# Designing a minibinder against a pentapeptide repeat protein

The target was a pentapeptide repeat-containing protein from Alphaproteobacteria.

Target sequence: MPDRRPQYDDEEHLGISFFRRSVVGDLSNLTLPRTFFGRSEIRDTRFRNTDLRESNFCWNDFVGIDFSHAVLRDCDLRASMFERVSFVEADLASADLRRSRFTNCRFDRASMEGAVLTREQGKTIALSAAQIAAVKWVDNEGEEPEGG

Starting binder: DEGIFERYPYLDEELEGIVRRFFNSAKTTRRDVKKNPKYTEEQKQSFYKQLDGFIDEVEELLDAGALDSEKADDLSYEFAMAYIEFLKKNQ

All structures and binding effects here were computed, not measured, and may be mistaken.

## Around the target's Phe19 and Arg20

We began with E16K+I18V+E59R. Of these binder residues, only Ile18 reached the target, grazing its Arg20. The edits were expected to raise affinity, and this became the working design. Val18 now rested on target Phe19, and binder Glu14 gained a salt bridge to target Arg39. Either may have helped, as may the shift toward positive charge.

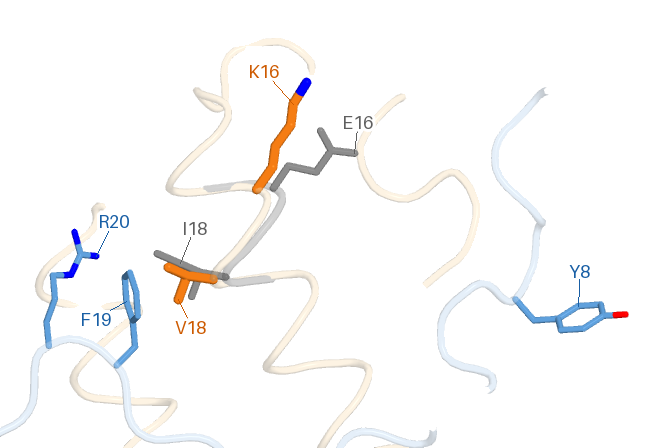
I18V and E16K near target Tyr8, Phe19 and Arg20, with old side chains gray, new ones orange and target residues blue. Only one of the repeated predictions is pictured each time, with dashes for its possible hydrogen bonds; the text goes by what most predictions agree on, which may be fewer bonds.

Round two tried E2S+R21V+K27R. Binder Arg21 had lain against target Leu14, Phe19 and Phe36, Lys27 had brushed target Asp10, and Glu2 had no partner. The swap left a weaker predicted binder and was dropped. Val21 touched target Pro6 and Leu14 but neither aromatic ring, probably being too short. Salt bridges from binder Glu14 and Asp73 also went.

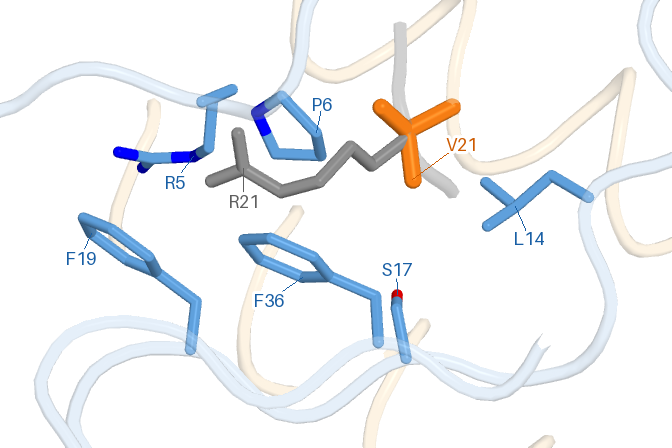
R21V with target Pro6, Leu14, Phe19 and Phe36.

Next came I4F+R7K+D73N, where only binder Asp73 had a partner, a salt bridge to target Arg20. Modelled in complex, the variant seemed a stronger binder and became the working design. Asn73 settled against target Phe19 and Arg21, while binder Glu14 traded its bridge to target Arg39 for contact with Phe19. A neutral amide may suit that ring better than a charge does, though the edit was never tested alone.

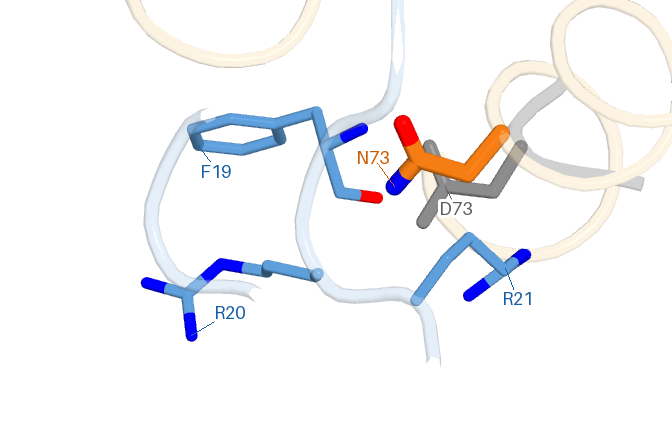
D73N with target Phe19, Arg20 and Arg21.

## Along the target's Gly15 and Ser17

In S25D+K27E+D74E, binder Ser25 had hydrogen-bonded to the backbone of target Gly15, Asp74 had paired with target Arg21, and Lys27 was free. The edits probably left the binder holding far less tightly. Asp25 found hydrogen bonds to target Ser17, but Glu74 lost the salt bridge. Crowding a charge against the target's backbone may also have been costly.

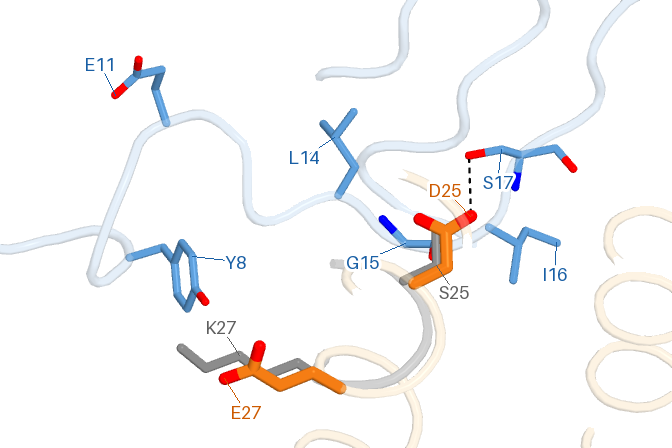
S25D and K27E near target Gly15, Ile16 and Ser17.

Round five made E60D+S76N+E78K. Only binder Ser76 had touched the target, lightly, at Ser17. The variant was predicted to perform on par with the working design, which stayed. Asn76 hydrogen-bonded to target Ser17, while binder Thr28 slipped off target His13.

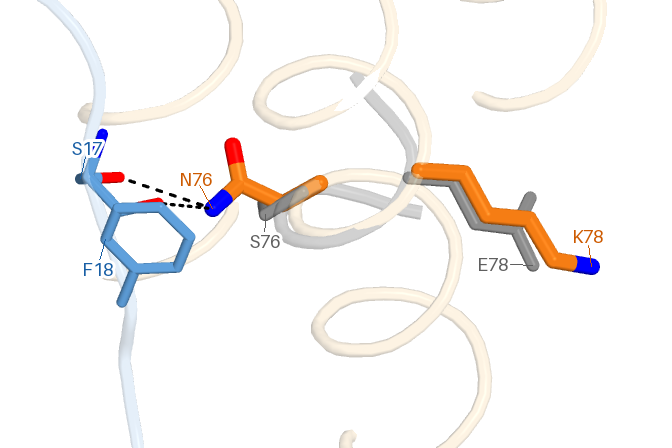
S76N and E78K near target Ser17 and Phe18.

K35R+I55V+S76N paired the same serine edit with two at noncontacting positions. It was expected to leave affinity intact and was not kept. The bonds to target Ser17 returned, but binder Asn73 and Met81 lost their aromatic contacts. Perhaps the new bonds merely replaced bonds to water.

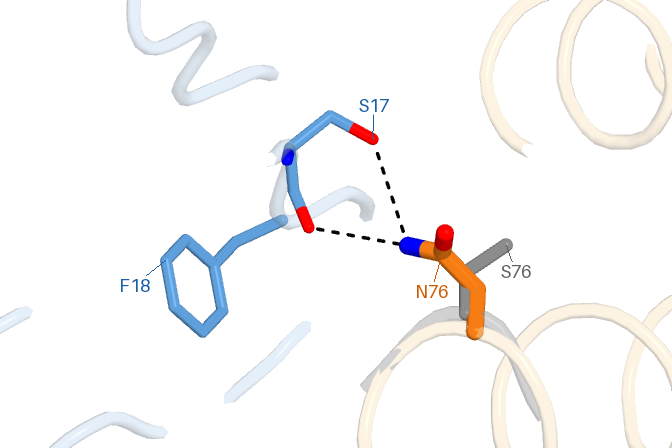
S76N with target Ser17 and Phe18.

F47Y+E60D+L75I changed binder residues with no lasting target contact. The swap gave an equally good predicted binder, and we kept the working design. These conservative replacements made no contacts either.

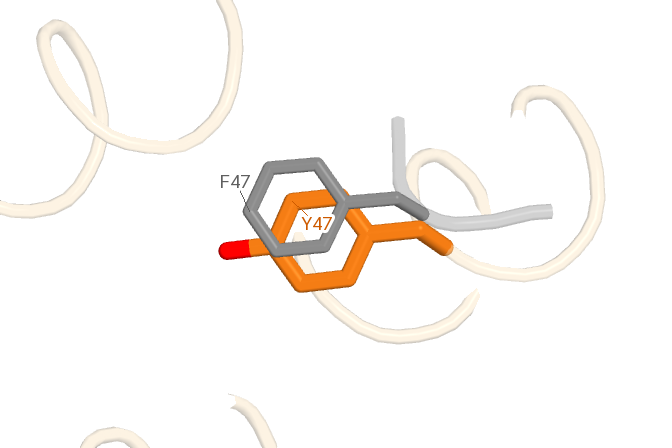
F47Y, with no target residue close enough to draw.

## Helix 2 and the target's Leu14

Round eight was R21D+N24I+Q91E. Binder Arg21 had by then rested on target Leu14, Ser17 and Phe36, Asn24 on Leu14, and Gln91 faintly on Asn29 and Leu30. The modelled variant appeared to bind more weakly. Ile24 added target Tyr8 and Glu12, but Asp21 kept only Leu14 and Glu91 touched nothing. Again, a short residue at 21 seemed unable to span the patch.

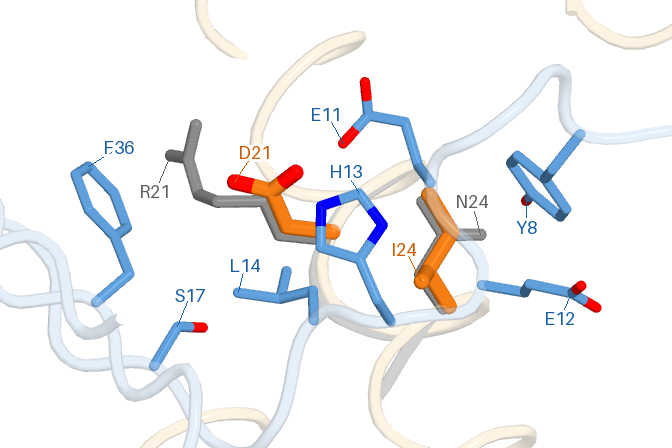
R21D and N24I near target Tyr8, Glu12, Leu14 and Phe36.

R21H+K27L+S76F replaced that same arginine, the free Lys27, and Ser76 beside target Ser17. It probably left the binder gripping much less tightly. Yet His21 kept arginine's partners and added target Tyr8 and Phe19, and Phe76 also reached Phe19. Binder Glu14 and Val18 lost that ring, and Met81 lost target Phe18, so the newcomers may have displaced better packing.

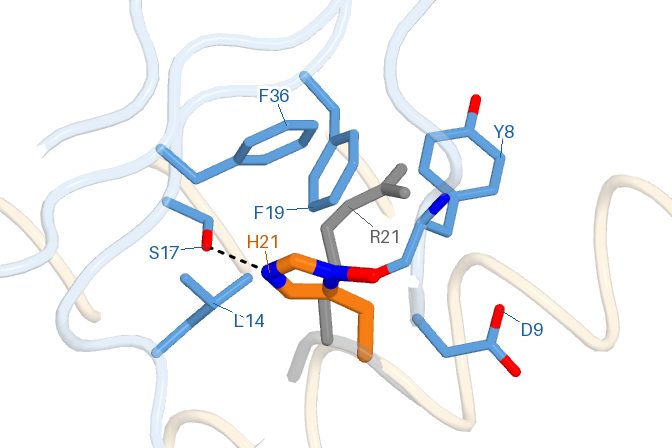
R21H with target Tyr8, Leu14, Ser17, Phe19 and Phe36.

Then came E14L+N24F+S25L. Binder Glu14 had engaged target Phe19 and Arg20, Asn24 had met Leu14, and Ser25 had bonded to Gly15. In the predictions, this variant did far worse than the working design. Leu14 of the binder touched nothing, Phe24 made only glancing contact, and Leu25 pressed on target Gly15 and Ile16. Neighbouring helix 2 contacts vanished despite new hydrogen bonds elsewhere, suggesting that bulk had shifted the helix.

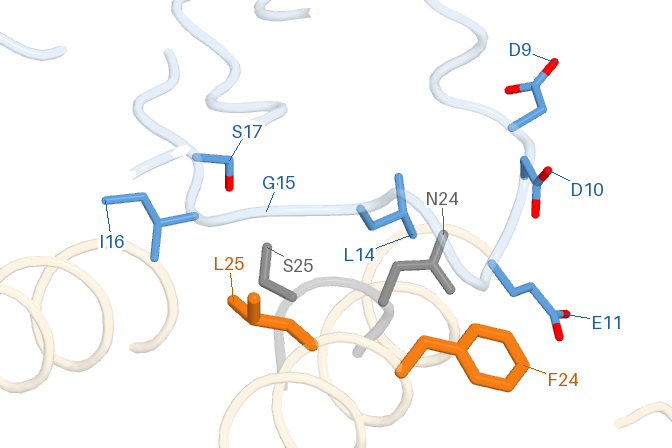
S25L and N24F near target Glu11, Leu14, Gly15 and Ile16.

Round eleven tried R20H+T28S+E70L. Binder Arg20 had grazed target Asp9, Thr28 had leaned on target His13 and Leu14 while bonding to the latter's backbone, and Glu70 had held target Arg21. The edits were expected to lower affinity. His20 only brushed target Glu11, Leu70 lost contact, and Ser28 kept the hydrogen bond without the packing. Threonine's missing methyl was one plausible cause.

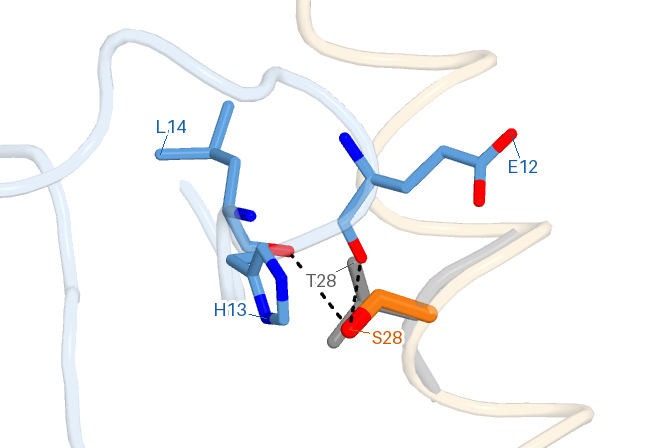
T28S with target Glu12, His13 and Leu14.

D12S+L15A+Y48F altered binder positions that had no steady partners. The swap left predicted binding about as good and was not adopted. The new residues stayed clear of the target, and a fresh hydrogen bond from binder Asn73 to the backbone of target Phe19 brought no evident gain.

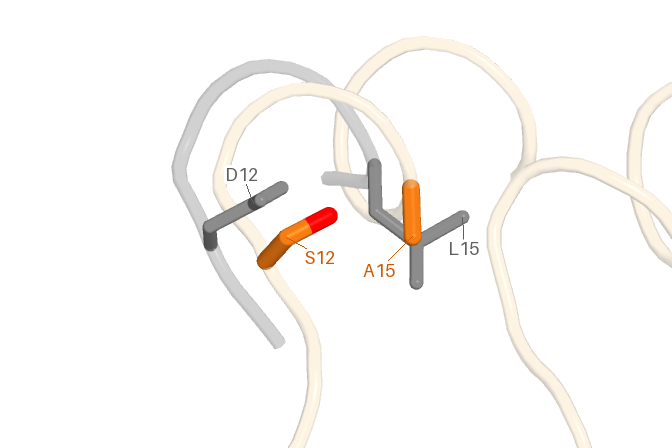
D12S and L15A, with no target residue close enough to draw.

R20Q+N24R+S25A revisited the binder residues facing target Asp9, Leu14 and Gly15, respectively. In the model it seemed no different as a binder, so the working design stood. Gln20 made no contact, Arg24 kept target Leu14 and bridged to Glu11, and Ala25 gave up serine's hydrogen bond. Since aspartate and leucine at 25 had accompanied large losses, smallness may matter more there than that bond.

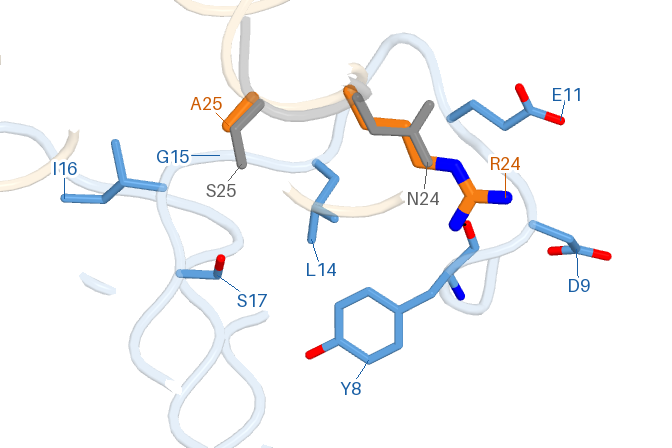
R20Q's companions N24R and S25A near target Glu11, Leu14 and Gly15.

Round fourteen made E14D+N24S+Q91R, at binder residues that had touched target Phe19 and Arg20, Leu14, and, faintly, Asn29 and Leu30. The edits probably loosened binding. Asp14 bridged to target Arg20 and Arg39 but left Phe19, Ser24 added backbone hydrogen bonds, and Arg91 just reached target Asn29. Glutamate's extra length may have mattered, though the contacts gave no clear explanation.

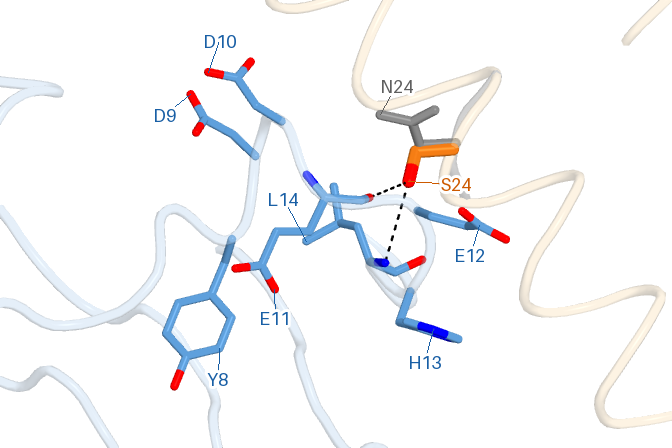
N24S with target Glu11, Glu12, His13 and Leu14.

## Helix 4 and the target's Phe18 and Arg21

In K27Y+D74W+M81Y, binder Lys27 had been free, Asp74 had paired with target Arg21, and Met81 had covered target Phe18. The variant was predicted to underperform the working design. Tyr81 kept Phe18 and bonded to the backbone of target Val24, but Trp74 hardly met the arginine. As with D74E, the broken salt bridge was a likely contributor.

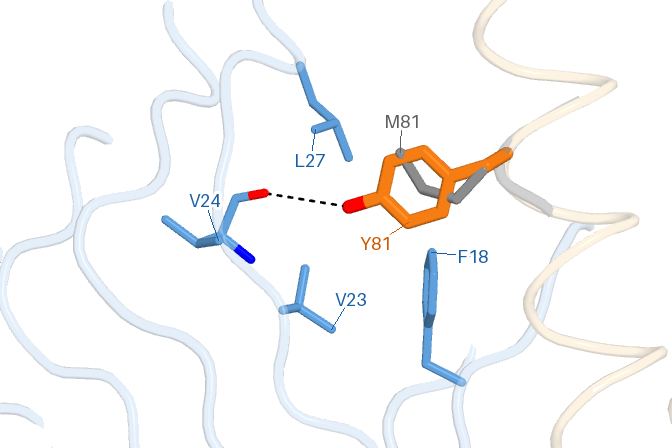
M81Y with target Phe18, Val23, Val24 and Leu27.

Round sixteen tried D1S+E70D+A82S. Only binder Glu70 had a partner, target Arg21, held by a salt bridge and a hydrogen bond. Affinity was expected to remain intact, and the working design stayed. Asp70 lost both links, while binder Asn24 gained contact with target Glu11. Glu70 thus looked dispensable, casting more suspicion on T28S in round eleven.

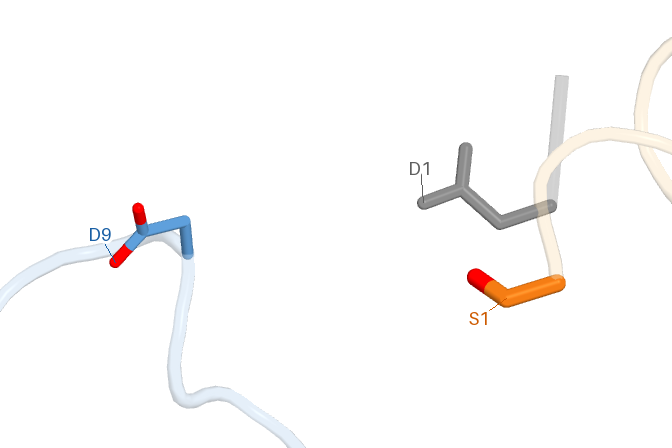
D1S near target Asp9.

T28Q+Y83A+I84F replaced binder Thr28, on target His13 and Leu14, Tyr83, on target Ile16 and Leu32, and Ile84, on target Ile16 and Leu27. The swap left a far weaker predicted binder. The complex could not be modelled reliably, so its contacts were unknown. Disturbing both helices' packing at once probably explained it, but no single edit could be blamed.

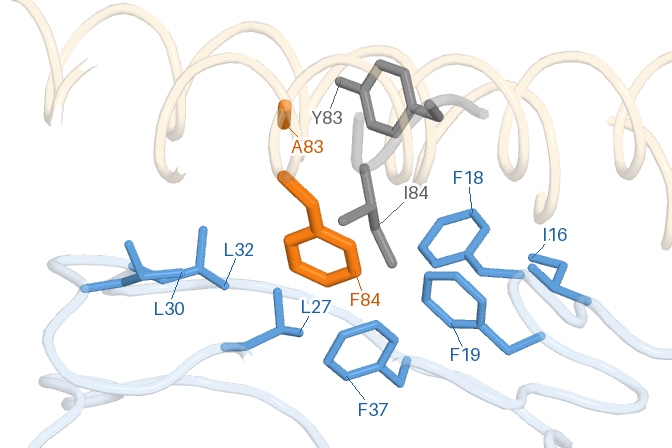
I84F and Y83A near target Ile16, Phe18, Leu27 and Leu32.

## The whole interface

The best design came from round three and carried I4F+R7K+E16K+I18V+E59R+D73N. It was predicted to bind better than the start, with a confidently modelled interface.

Final binder: DEGFFEKYPYLDEELKGVVRRFFNSAKTTRRDVKKNPKYTEEQKQSFYKQLDGFIDEVRELLDAGALDSEKANDLSYEFAMAYIEFLKKNQ

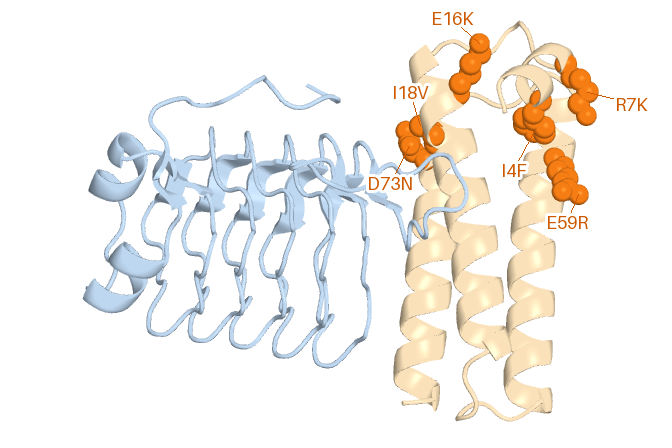
The final complex, with the target pale blue, the binder pale orange and changed side chains as orange spheres.

So what did this target want? Because edits came in groups, each preference is an inference. On binder helix 2, the predictions favored Glu14 and Val18 at target Phe19, with the glutamate also pairing with target Arg20. They favored a long, flexible Arg21 across target Leu14 and Phe36, a small residue at 25, and Thr28 for both packing and a backbone hydrogen bond.

On binder helix 4, they favored neutral Asn73 and acidic Asp74 beside target Arg21. Tyr77, Ala80, Met81, Tyr83 and Ile84 covered the target's hydrophobic Ile16, Phe18, Leu27 and Leu32, with binder Lys88 anchored at the backbone of target Asp26, although Tyr77, Ala80 and Lys88 were never varied.

The predictions argued against short or ring-shaped residues at binder position 21, bulk or charge at 25, and disturbing the packing at 28, 83 and 84 together. Extra hydrogen bonds and salt bridges often brought no predicted gain, especially when existing packing was lost.